# Substitutions in a nanobody against a Catellatospora anti-sigma factor antagonist

An arginine projects from a helix of this Catellatospora anti-sigma factor antagonist, beside a patch of nonpolar side chains and threonines. The binder facing it is a nanobody, numbered sequentially along its chain, as is the target. All structures and effects on binding here come from scoring predicted interfaces, and none is measured.

Target sequence: MAVADDRVTHTTVVHGDVCRVELVGDIDMAVTEDLAGWLTTAIDTTGCRLLELDLSQTLFLDSTGITALLRVRQYADGRGVGFKCVDPAPFVRRIFDVTGVTPYLT

Starting nanobody: EVQLVESGGGLVQAGGSLRLSCVASGIIDDDDLMAWYRQPPGNERDWVATIWGEFKFYADSVKGRFTVSRDNAKNTLYLQMNSLEPEDTATYYCWDFENDIWGQGTLVTVSS

Modelled complex:
């Protein structure tokens, strides 16, 4: 029974209409599918009007991760829920900027 | 290994139009994030437009004038440039984010 890999943890906190998911650890291909599941489940189950993903403790993000975040945003839009990434660390912010997705994901 | 080749650049009068093509030697998935950049003479490369699936994003300086699109059957990315201005003069590059591969560039010169 492996509840979670020690490499990534997440905490979900609801304040009013905002659901905030805080991540600690690296987001690689192995974690990306779990991340999308956590976020879409939060969208489906919390009743929030805005889901925020806190990326301040995330040091690594690859192309698989970007695609997952774009798909989560697309899912949220379809359900009338706002989605945005907050406080990306400098490397992650640079990736958002160079791929042109910053206005869409933040 | 994917290779990207841009074409369609040239000399055009202000107010004119050009369509740039970027042909990929390998298969491009609809989910692959692709982008156009440009490098004005003596300056750094600037982001122009991004396409991912059905989503398209544009730099403020080109919104309403440029359109990015793709034809997956031909493994080709397009940039339609309308209402060109002298400030659009640059070498235009396509970029495949997944593979971190750039094309060689195609020069666009807009004369007044």
């Amino acid at each position: 029974m492996a509840v979670a890999d020690d490499r990534v943890t997440h905490t979900t906190v609801v304040h009013g209409d905002v659901c905030r998911v805080e991540l600690v650890g690296d987001i690689d291909m192995a974690v990306t599918e779990d991340l999308a599941g956590w976020l879409t489940t939060a969208i489906d189950t919390t009743g929030c009007r805005l889901l925020e993903l806190d990326l301040s403790q995330t040091l690594f993000l690859d192309s698989t991760g970007i695609t997952a975040l774009l798909r989560v945003r697309q899912y949220a839009d379809g359900r009338g829920v706002g989605f945005k990434c907050v406080d990306p660390a400098p490397f992650v912010r640079r990736i958002f900027d160079v791929t042109g997705v910053t206005p869409y994901l933040t | 290994e994917v290779q990207l080749v841009e074409s369609g650049g040239g000399l055009v009068q202000a107010g004119g139009s050009l369509r740039l093509s970027c042909v990929a030697s390998g298969i491009i998935d609809d989910d692959d994030l692709m982008a156009w950049y440009r490098q004005p003479p003596g300056n750094e490369r600037d982001w122009v437009a991004t396409i991912w699936g059905e989503f398209k994003f544009y730099a403020d300086s080109v919104k309403g004038r440029f359109t990015v699109s793709r034809d997956n059957a031909k493994n080709t990315l397009y940039l339609q440039m309308n209402s060109l201005e002298p400030e659009d003069t640059a070498t235009y590059y396509c970029w495949d984010f997944e593979n971190d591969i750039w094309g060689q560039g195609t020069l666009v010169t807009v004369s007044s």

At the outset, the binder's CDR1 Asp31 forms a salt bridge with that arginine, target Arg71. CDR2 lays three aromatic side chains against the target, CDR3 reaches target Ser63 and Ile95, and framework Tyr37 and Trp47 meet target Val98 and Gly100. Each variant is compared with the baseline, the best design up to that point.

## W52S/F55H/F97Y/E98Y

This variant is inferior by the score and has no reliable pose. In the baseline, CDR2 Trp52 covers target Thr67, Leu70 and Arg71, while CDR3 Glu98 hydrogen-bonds to target Ser63. Serine offers far less packing surface than tryptophan, though any of the four substitutions could contribute.

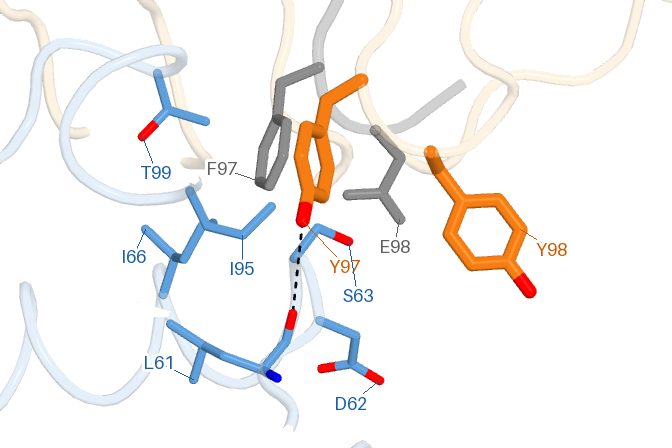
F97Y and E98Y near target Ser63, Ile66 and Ile95, with old side chains gray, new ones orange and target residues blue. In every panel, a dashed line is a polar contact in that particular model; the text counts only contacts that most of the models share.

## T50G/F55H/E98D

These substitutions are predicted to impair binding, and the docking becomes uncertain. Glycine lacks the hydroxyl with which CDR2 Thr50 bonds to the backbone of target Thr99. Histidine is also more polar than Phe55, which rests against target Gln74 and Tyr104.

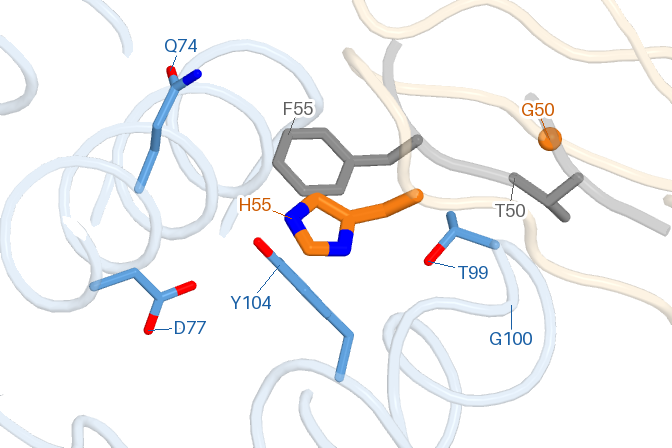
F55H and T50G beside target Gln74, Thr99 and Tyr104.

## L33Q/F55I/F97Y

The variant is predicted to bind more weakly, with no dependable placement. CDR1 Leu33 and CDR3 Phe97 both lean on target Thr99, and Phe97 also meets target Ile66 and Ile95. An added amide and hydroxyl may be poorly accommodated on this largely nonpolar surface.

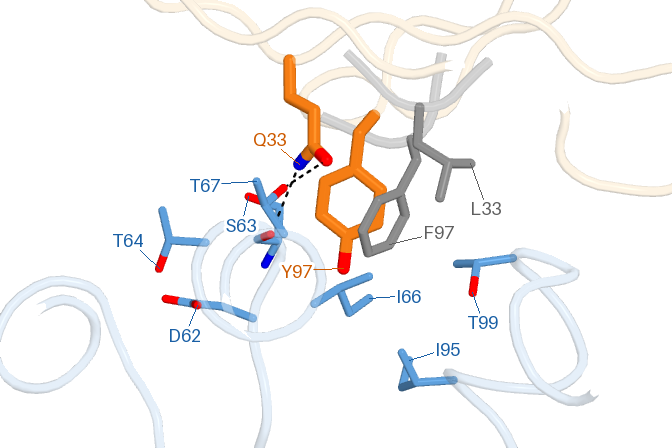
F97Y and L33Q near target Ile66, Ile95 and Thr99.

## L33I/T50M/F57W/F97A

This set is inferior by the score, and its orientation is unresolved. Methionine cannot replace the Thr50 hydrogen bond, alanine removes the Phe97 ring, and tryptophan enlarges the CDR2 side chain lying against target Tyr104. Their effects cannot be separated.

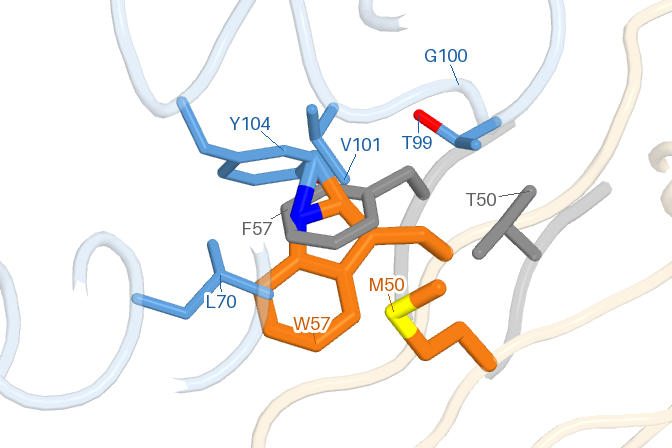
F57W and T50M near target Leu70, Thr99 and Tyr104.

## D30S/W52I/F97L/E98M

Together these are predicted to improve binding greatly, and the variant becomes the baseline. Ile52 sits against target Ser63 and Ile66, whereas tryptophan covered Thr67, Leu70 and Arg71. CDR3 Leu97 and Met98 only graze the target, and CDR1 position 30 still has no steady contact.

Elsewhere, the binder's Leu33 gains a backbone hydrogen bond to target Ser63, while Glu54 forms a salt bridge with target Arg71 and Phe55 packs against that arginine. Smaller side chains plausibly let the nanobody settle differently, but no single substitution can take the credit.

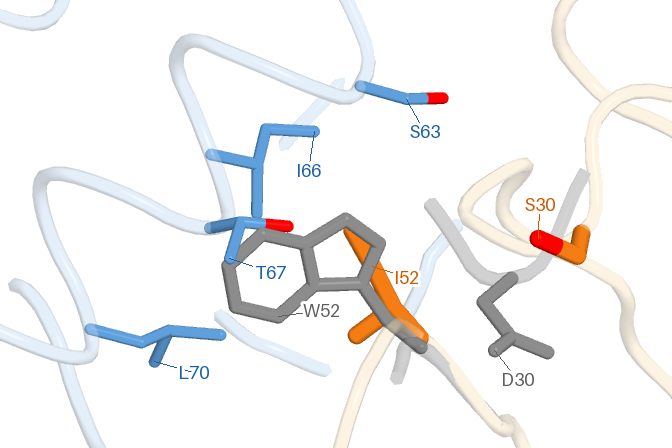
W52I and D30S with target Ser63, Ile66, Thr67 and Leu70, the old binder superposed on the new pose.

## L33F/I52R/E54Y

The variant is far inferior by the score and cannot be placed with confidence. Arginine brings a positive charge to the position that packed against target Ile66, and tyrosine removes the acid paired with target Arg71. Phenylalanine may also crowd target Thr99.

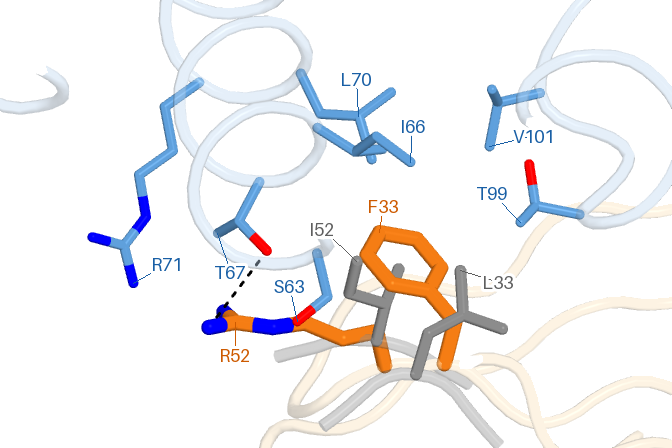
L33F and I52R near target Ile66, Arg71 and Thr99.

## E54T/F55L/F57L/M98F

Predicted binding is much weaker, and no convincing pose emerges. Threonine cannot make the Glu54 salt bridge. The two leucines replace rings that share target Leu70, with Phe55 extending to target Arg71 and Phe57 to Val101 and Tyr104.

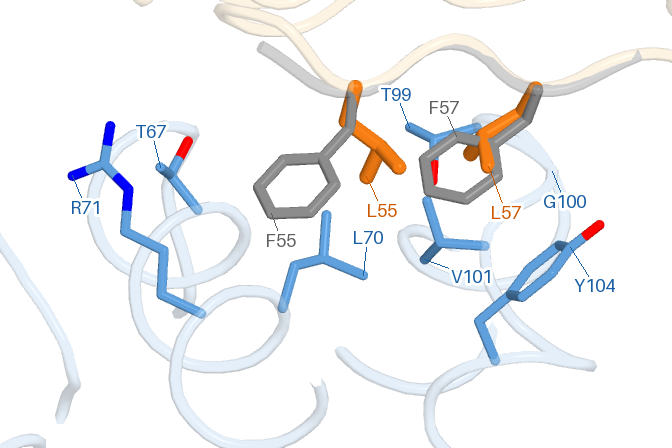
F57L and F55L near target Leu70, Arg71 and Tyr104, the variant superposed on the earlier design's pose.

## L33Y/T50A

This pair is predicted to impair binding severely. Ala50 loses threonine's hydrogen bond to the backbone of target Thr99. Tyr33 bonds to that backbone instead, but gives up the bond Leu33 made to target Ser63. The binder's Trp47 and Trp95 also lose their packing on target Gly100 and Thr99, respectively, suggesting that the new bond comes with a poorer overall fit.

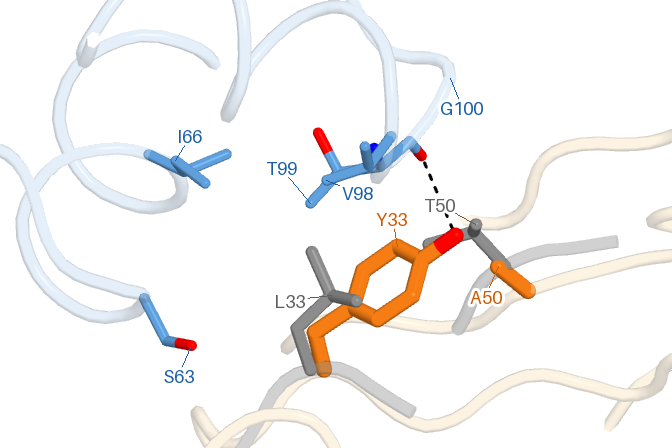
L33Y and T50A beside target Ser63, Thr99 and Gly100.

## D32E/T50I/F57G/L97K

By the score this variant is far inferior, and its contacts cannot be read reliably. It lengthens CDR1 Asp32, which hydrogen-bonds to target Ser63, and removes both the Thr50 hydroxyl and the Phe57 ring. Lysine also puts a charge near target Ile66 and Ile95, where it may be costly to bury.

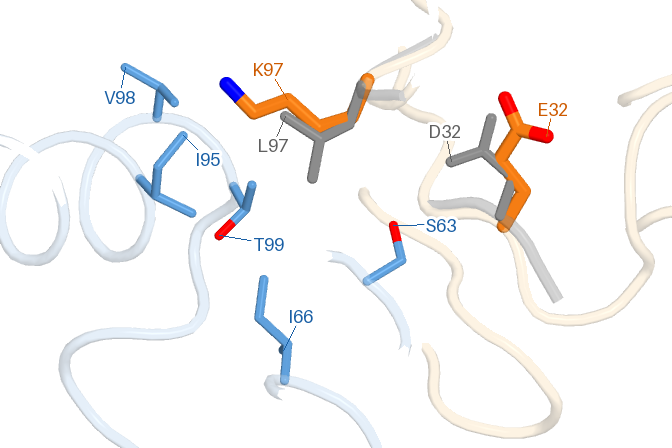
L97K and D32E near target Ser63, Ile66 and Ile95, the variant superposed on the earlier design's pose.

## I52W/F55L/F57L/M98F

These substitutions are predicted to weaken binding. Trp52 leaves target Ser63 and Ile66 for Leu70, Arg71 and Gln74, while both new leucines pack only against target Tyr104. Phe98 finds no steady partner. Although the binder's Leu97 gains packing on target Ser63, the Leu33 contacts and the Glu54 salt bridge disappear. The large indole may favor a seating like that of the starting design.

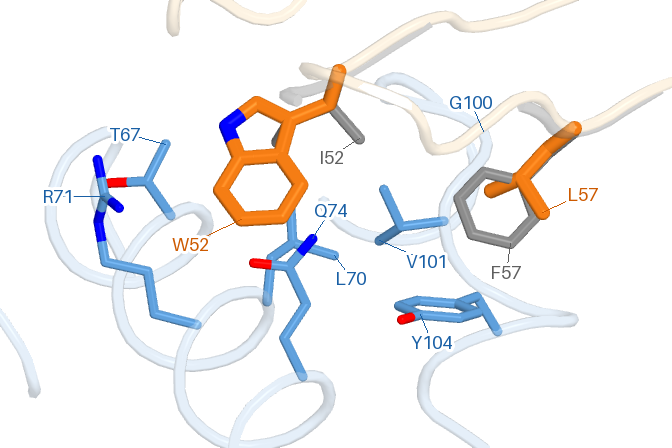
I52W and F57L with target Leu70, Arg71, Gln74 and Tyr104, the old binder superposed on the new pose.

## D31G/G53D/Y58L

The variant is predicted to bind more tightly and takes over as the baseline. CDR2 Gly53 had no steady contact, whereas Asp53 packs against target Thr67 and hydrogen-bonds to it. An acid also suits the neighborhood of target Arg71, and framework Trp47 gains packing on target Thr99.

The binder's position 31 only brushes target Ser63 with either residue, and position 58 stays clear of the target. Asp53 is therefore the likeliest contributor, though it is not tested alone.

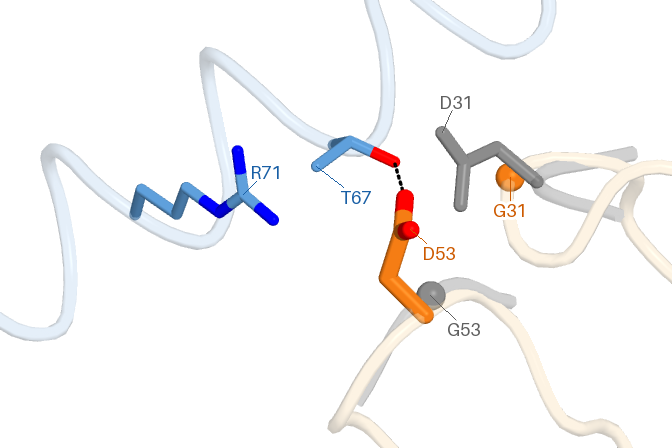
G53D and D31G with target Thr67 and Arg71.

## D32G/L33Q

This CDR1 pair is far inferior by the score. Gly32 loses aspartate's light touch on target Ser63. Gln33 packs against that serine instead of target Thr99, while the binder's Ile52 loses its own Ser63 contact. Leucine's nonpolar fit on Thr99 may matter, and a second consecutive glycine could loosen the loop.

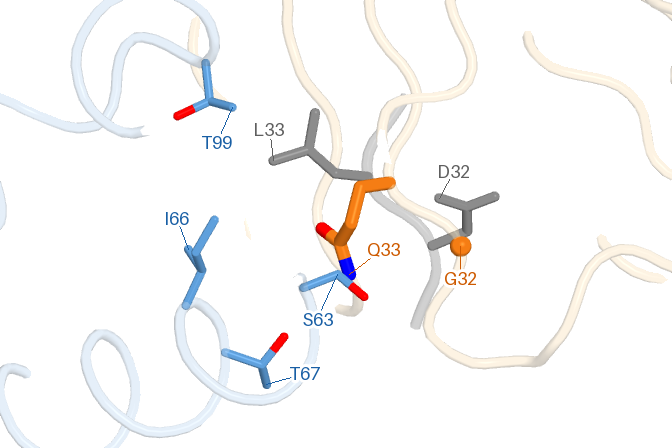
L33Q and D32G near target Ser63 and Thr99.

## E54T/F55L

These two are predicted to impair binding sharply, leaving no trustworthy pose. Both original side chains engage target Arg71, Glu54 through charge and Phe55 through packing that extends to target Leu70. Altering both probably undermines the hold on that helix.

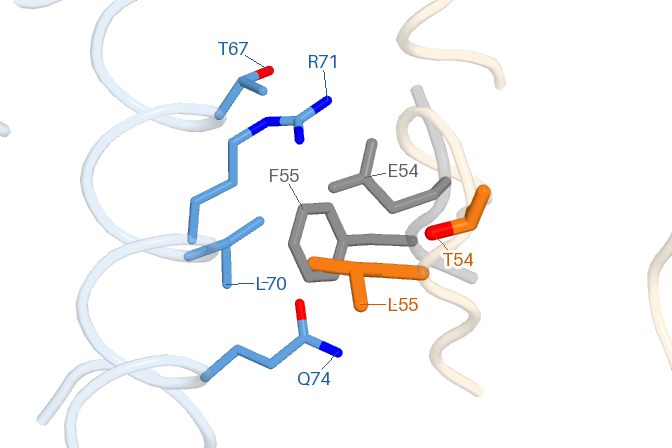
F55L and E54T beside target Leu70 and Arg71.

## G31D/I52L

The score is essentially unchanged, and the baseline stays. Leu52 keeps the contact with target Ile66 and trades Ser63 for Thr67. Asp31 gains a backbone hydrogen bond to target Ser63, against which the binder's Leu97 now packs. Position 52 appears to accept either aliphatic isomer, at least alongside Asp31.

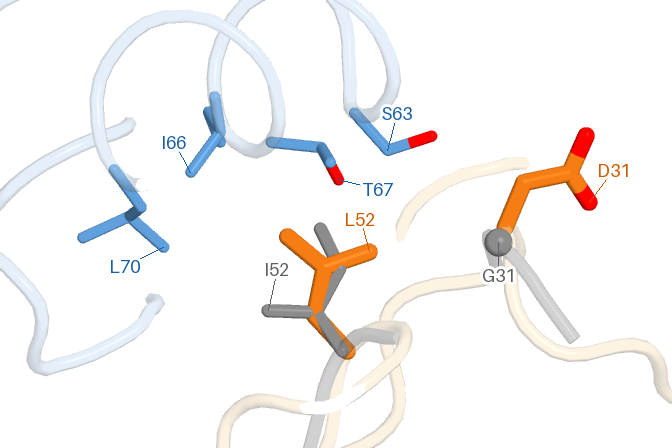
I52L and G31D near target Ser63, Ile66 and Thr67.

## F57I/W95S

Predicted binding is about the same, so neither substitution is kept. Ile57 retains target Tyr104 but loses Leu70 and Val101, and CDR3 Ser95 gives up tryptophan's packing on target Val98 and Thr99. The binder's Met98 gains contacts with target Asp62 and Ile95, which may compensate. Neither ring seems indispensable here.

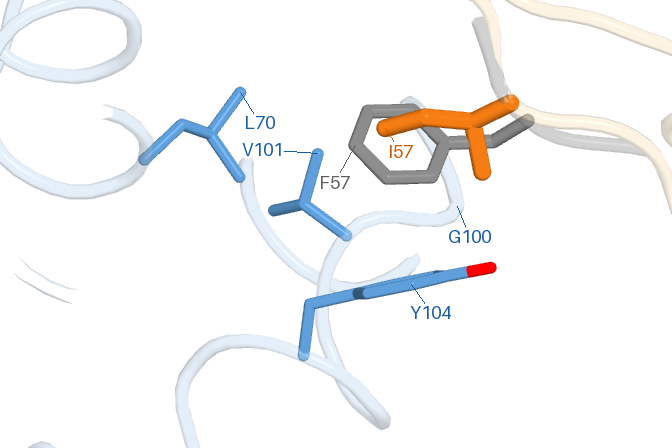
F57I beside target Leu70, Val101 and Tyr104.

## L33Y/I52L/D53W

This variant is predicted to bind far more weakly and has no well-defined orientation. Since Leu52 was tolerated earlier, suspicion falls on the two large rings. Tyrosine replaces the leucine against target Thr99, and tryptophan replaces the small acid bonded to target Thr67.

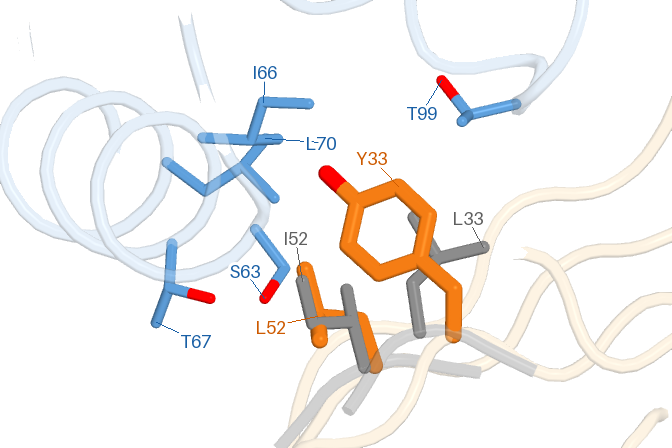
I52L and L33Y near target Ile66, Thr67 and Thr99.

## F55L/F57L

The double leucine variant is far inferior by the score, with no credible docking. Both original rings cover target Leu70, and leucine offers less reach and no flat face. Because isoleucine was tolerated at position 57, Phe55 looks the more sensitive, although it is never substituted alone.

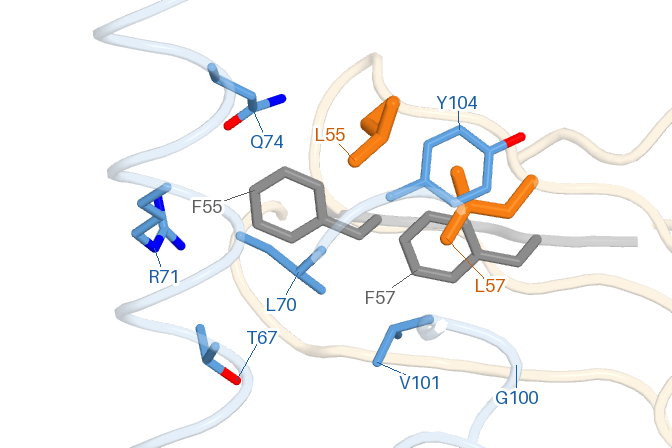
F57L and F55L near target Leu70, Arg71, Val101 and Tyr104.

## L33Y/T50R/D53Q/E54Q

The prediction is a large loss of binding, with the pose undetermined. The glutamines neutralize both CDR2 acids near target Thr67 and Arg71. Arginine and tyrosine add bulk where Thr50 and Leu33 meet target Thr99, so charge and fit may both suffer.

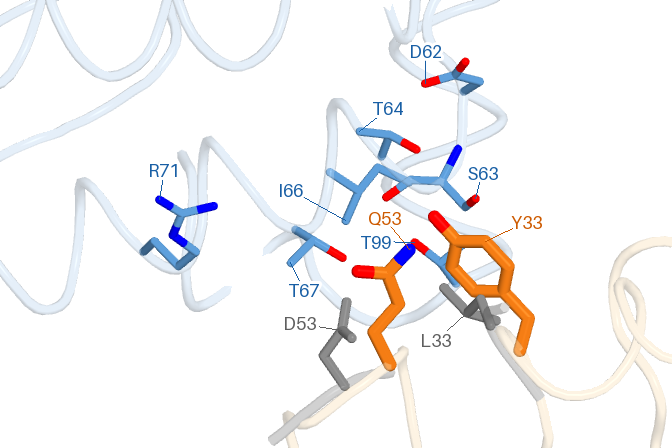
L33Y and D53Q near target Thr67, Arg71 and Thr99.

## S30T/M34I

This CDR1 pair is superior by the score and is carried forward. Ser30 had no steady partner, but Thr30 packs against target Met29 and makes a backbone hydrogen bond to target Ser63. The binder's Gly31 and Asp32 gain backbone hydrogen bonds to that serine too, and Leu33 packs against it.

Position 34 has no steady target contact before or after, so any effect is probably indirect, perhaps through loop shape. The gains apparently outweigh the loss of the Asp53 hydrogen bond to target Thr67 and of Trp95 packing on target Thr99.

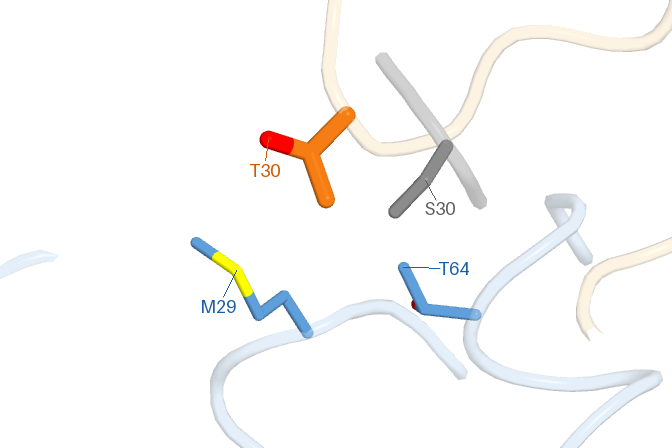
S30T with target Met29 and Thr64, the old binder superposed on the new pose.

## What the predictions favor

The best design is this last variant, which differs from the start by D30T/D31G/M34I/W52I/G53D/Y58L/F97L/E98M. Its modelled interface is confident, and it is predicted to bind far more tightly than the starting nanobody.

Final sequence: EVQLVESGGGLVQAGGSLRLSCVASGIIDTGDLIAWYRQPPGNERDWVATIIDEFKFLADSVKGRFTVSRDNAKNTLYLQMNSLEPEDTATYYCWDLMNDIWGQGTLVTVSS

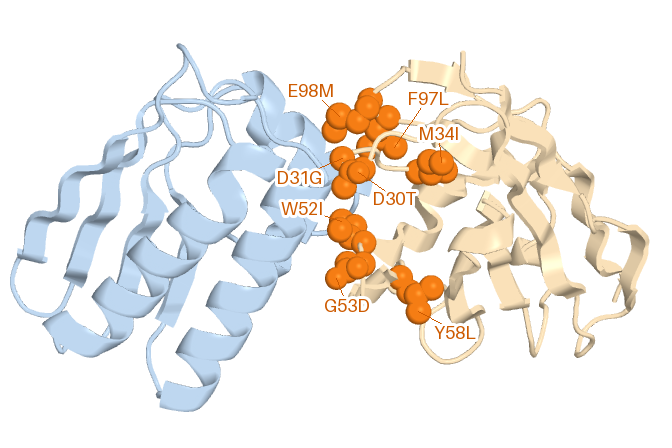
The whole final complex, with the target pale blue, the binder pale orange and side chains that differ from the start as orange spheres.

The predictions favor a CDR1 whose backbone can hydrogen-bond around target Ser63, with the binder's Thr30 against target Met29. Medium aliphatic side chains suit the neighboring surface: Leu33 against target Ile66 and Thr99, and isoleucine or leucine at binder position 52 against Ile66.

Target Arg71 is best met by acids, here Asp53 and Glu54, which both form salt bridges with it in the final model. Beside them, the Phe55 ring covers target Leu70, Arg71 and Gln74. Binder position 57 suits a hydrophobic side chain against target Tyr104, while Thr50 and Tyr37 supply hydroxyls to the backbone of target Thr99 and Val98, respectively. CDR3 contributes less and seems to tolerate smaller side chains.

Most of these preferences are inferred from combined substitutions. With that caution, the predictions argue against aromatic or polar replacements for the binder's Leu33, bulk or positive charge at position 52, loss of the Thr50 hydroxyl, and removal of the acids or the Phe55 ring that face target Arg71.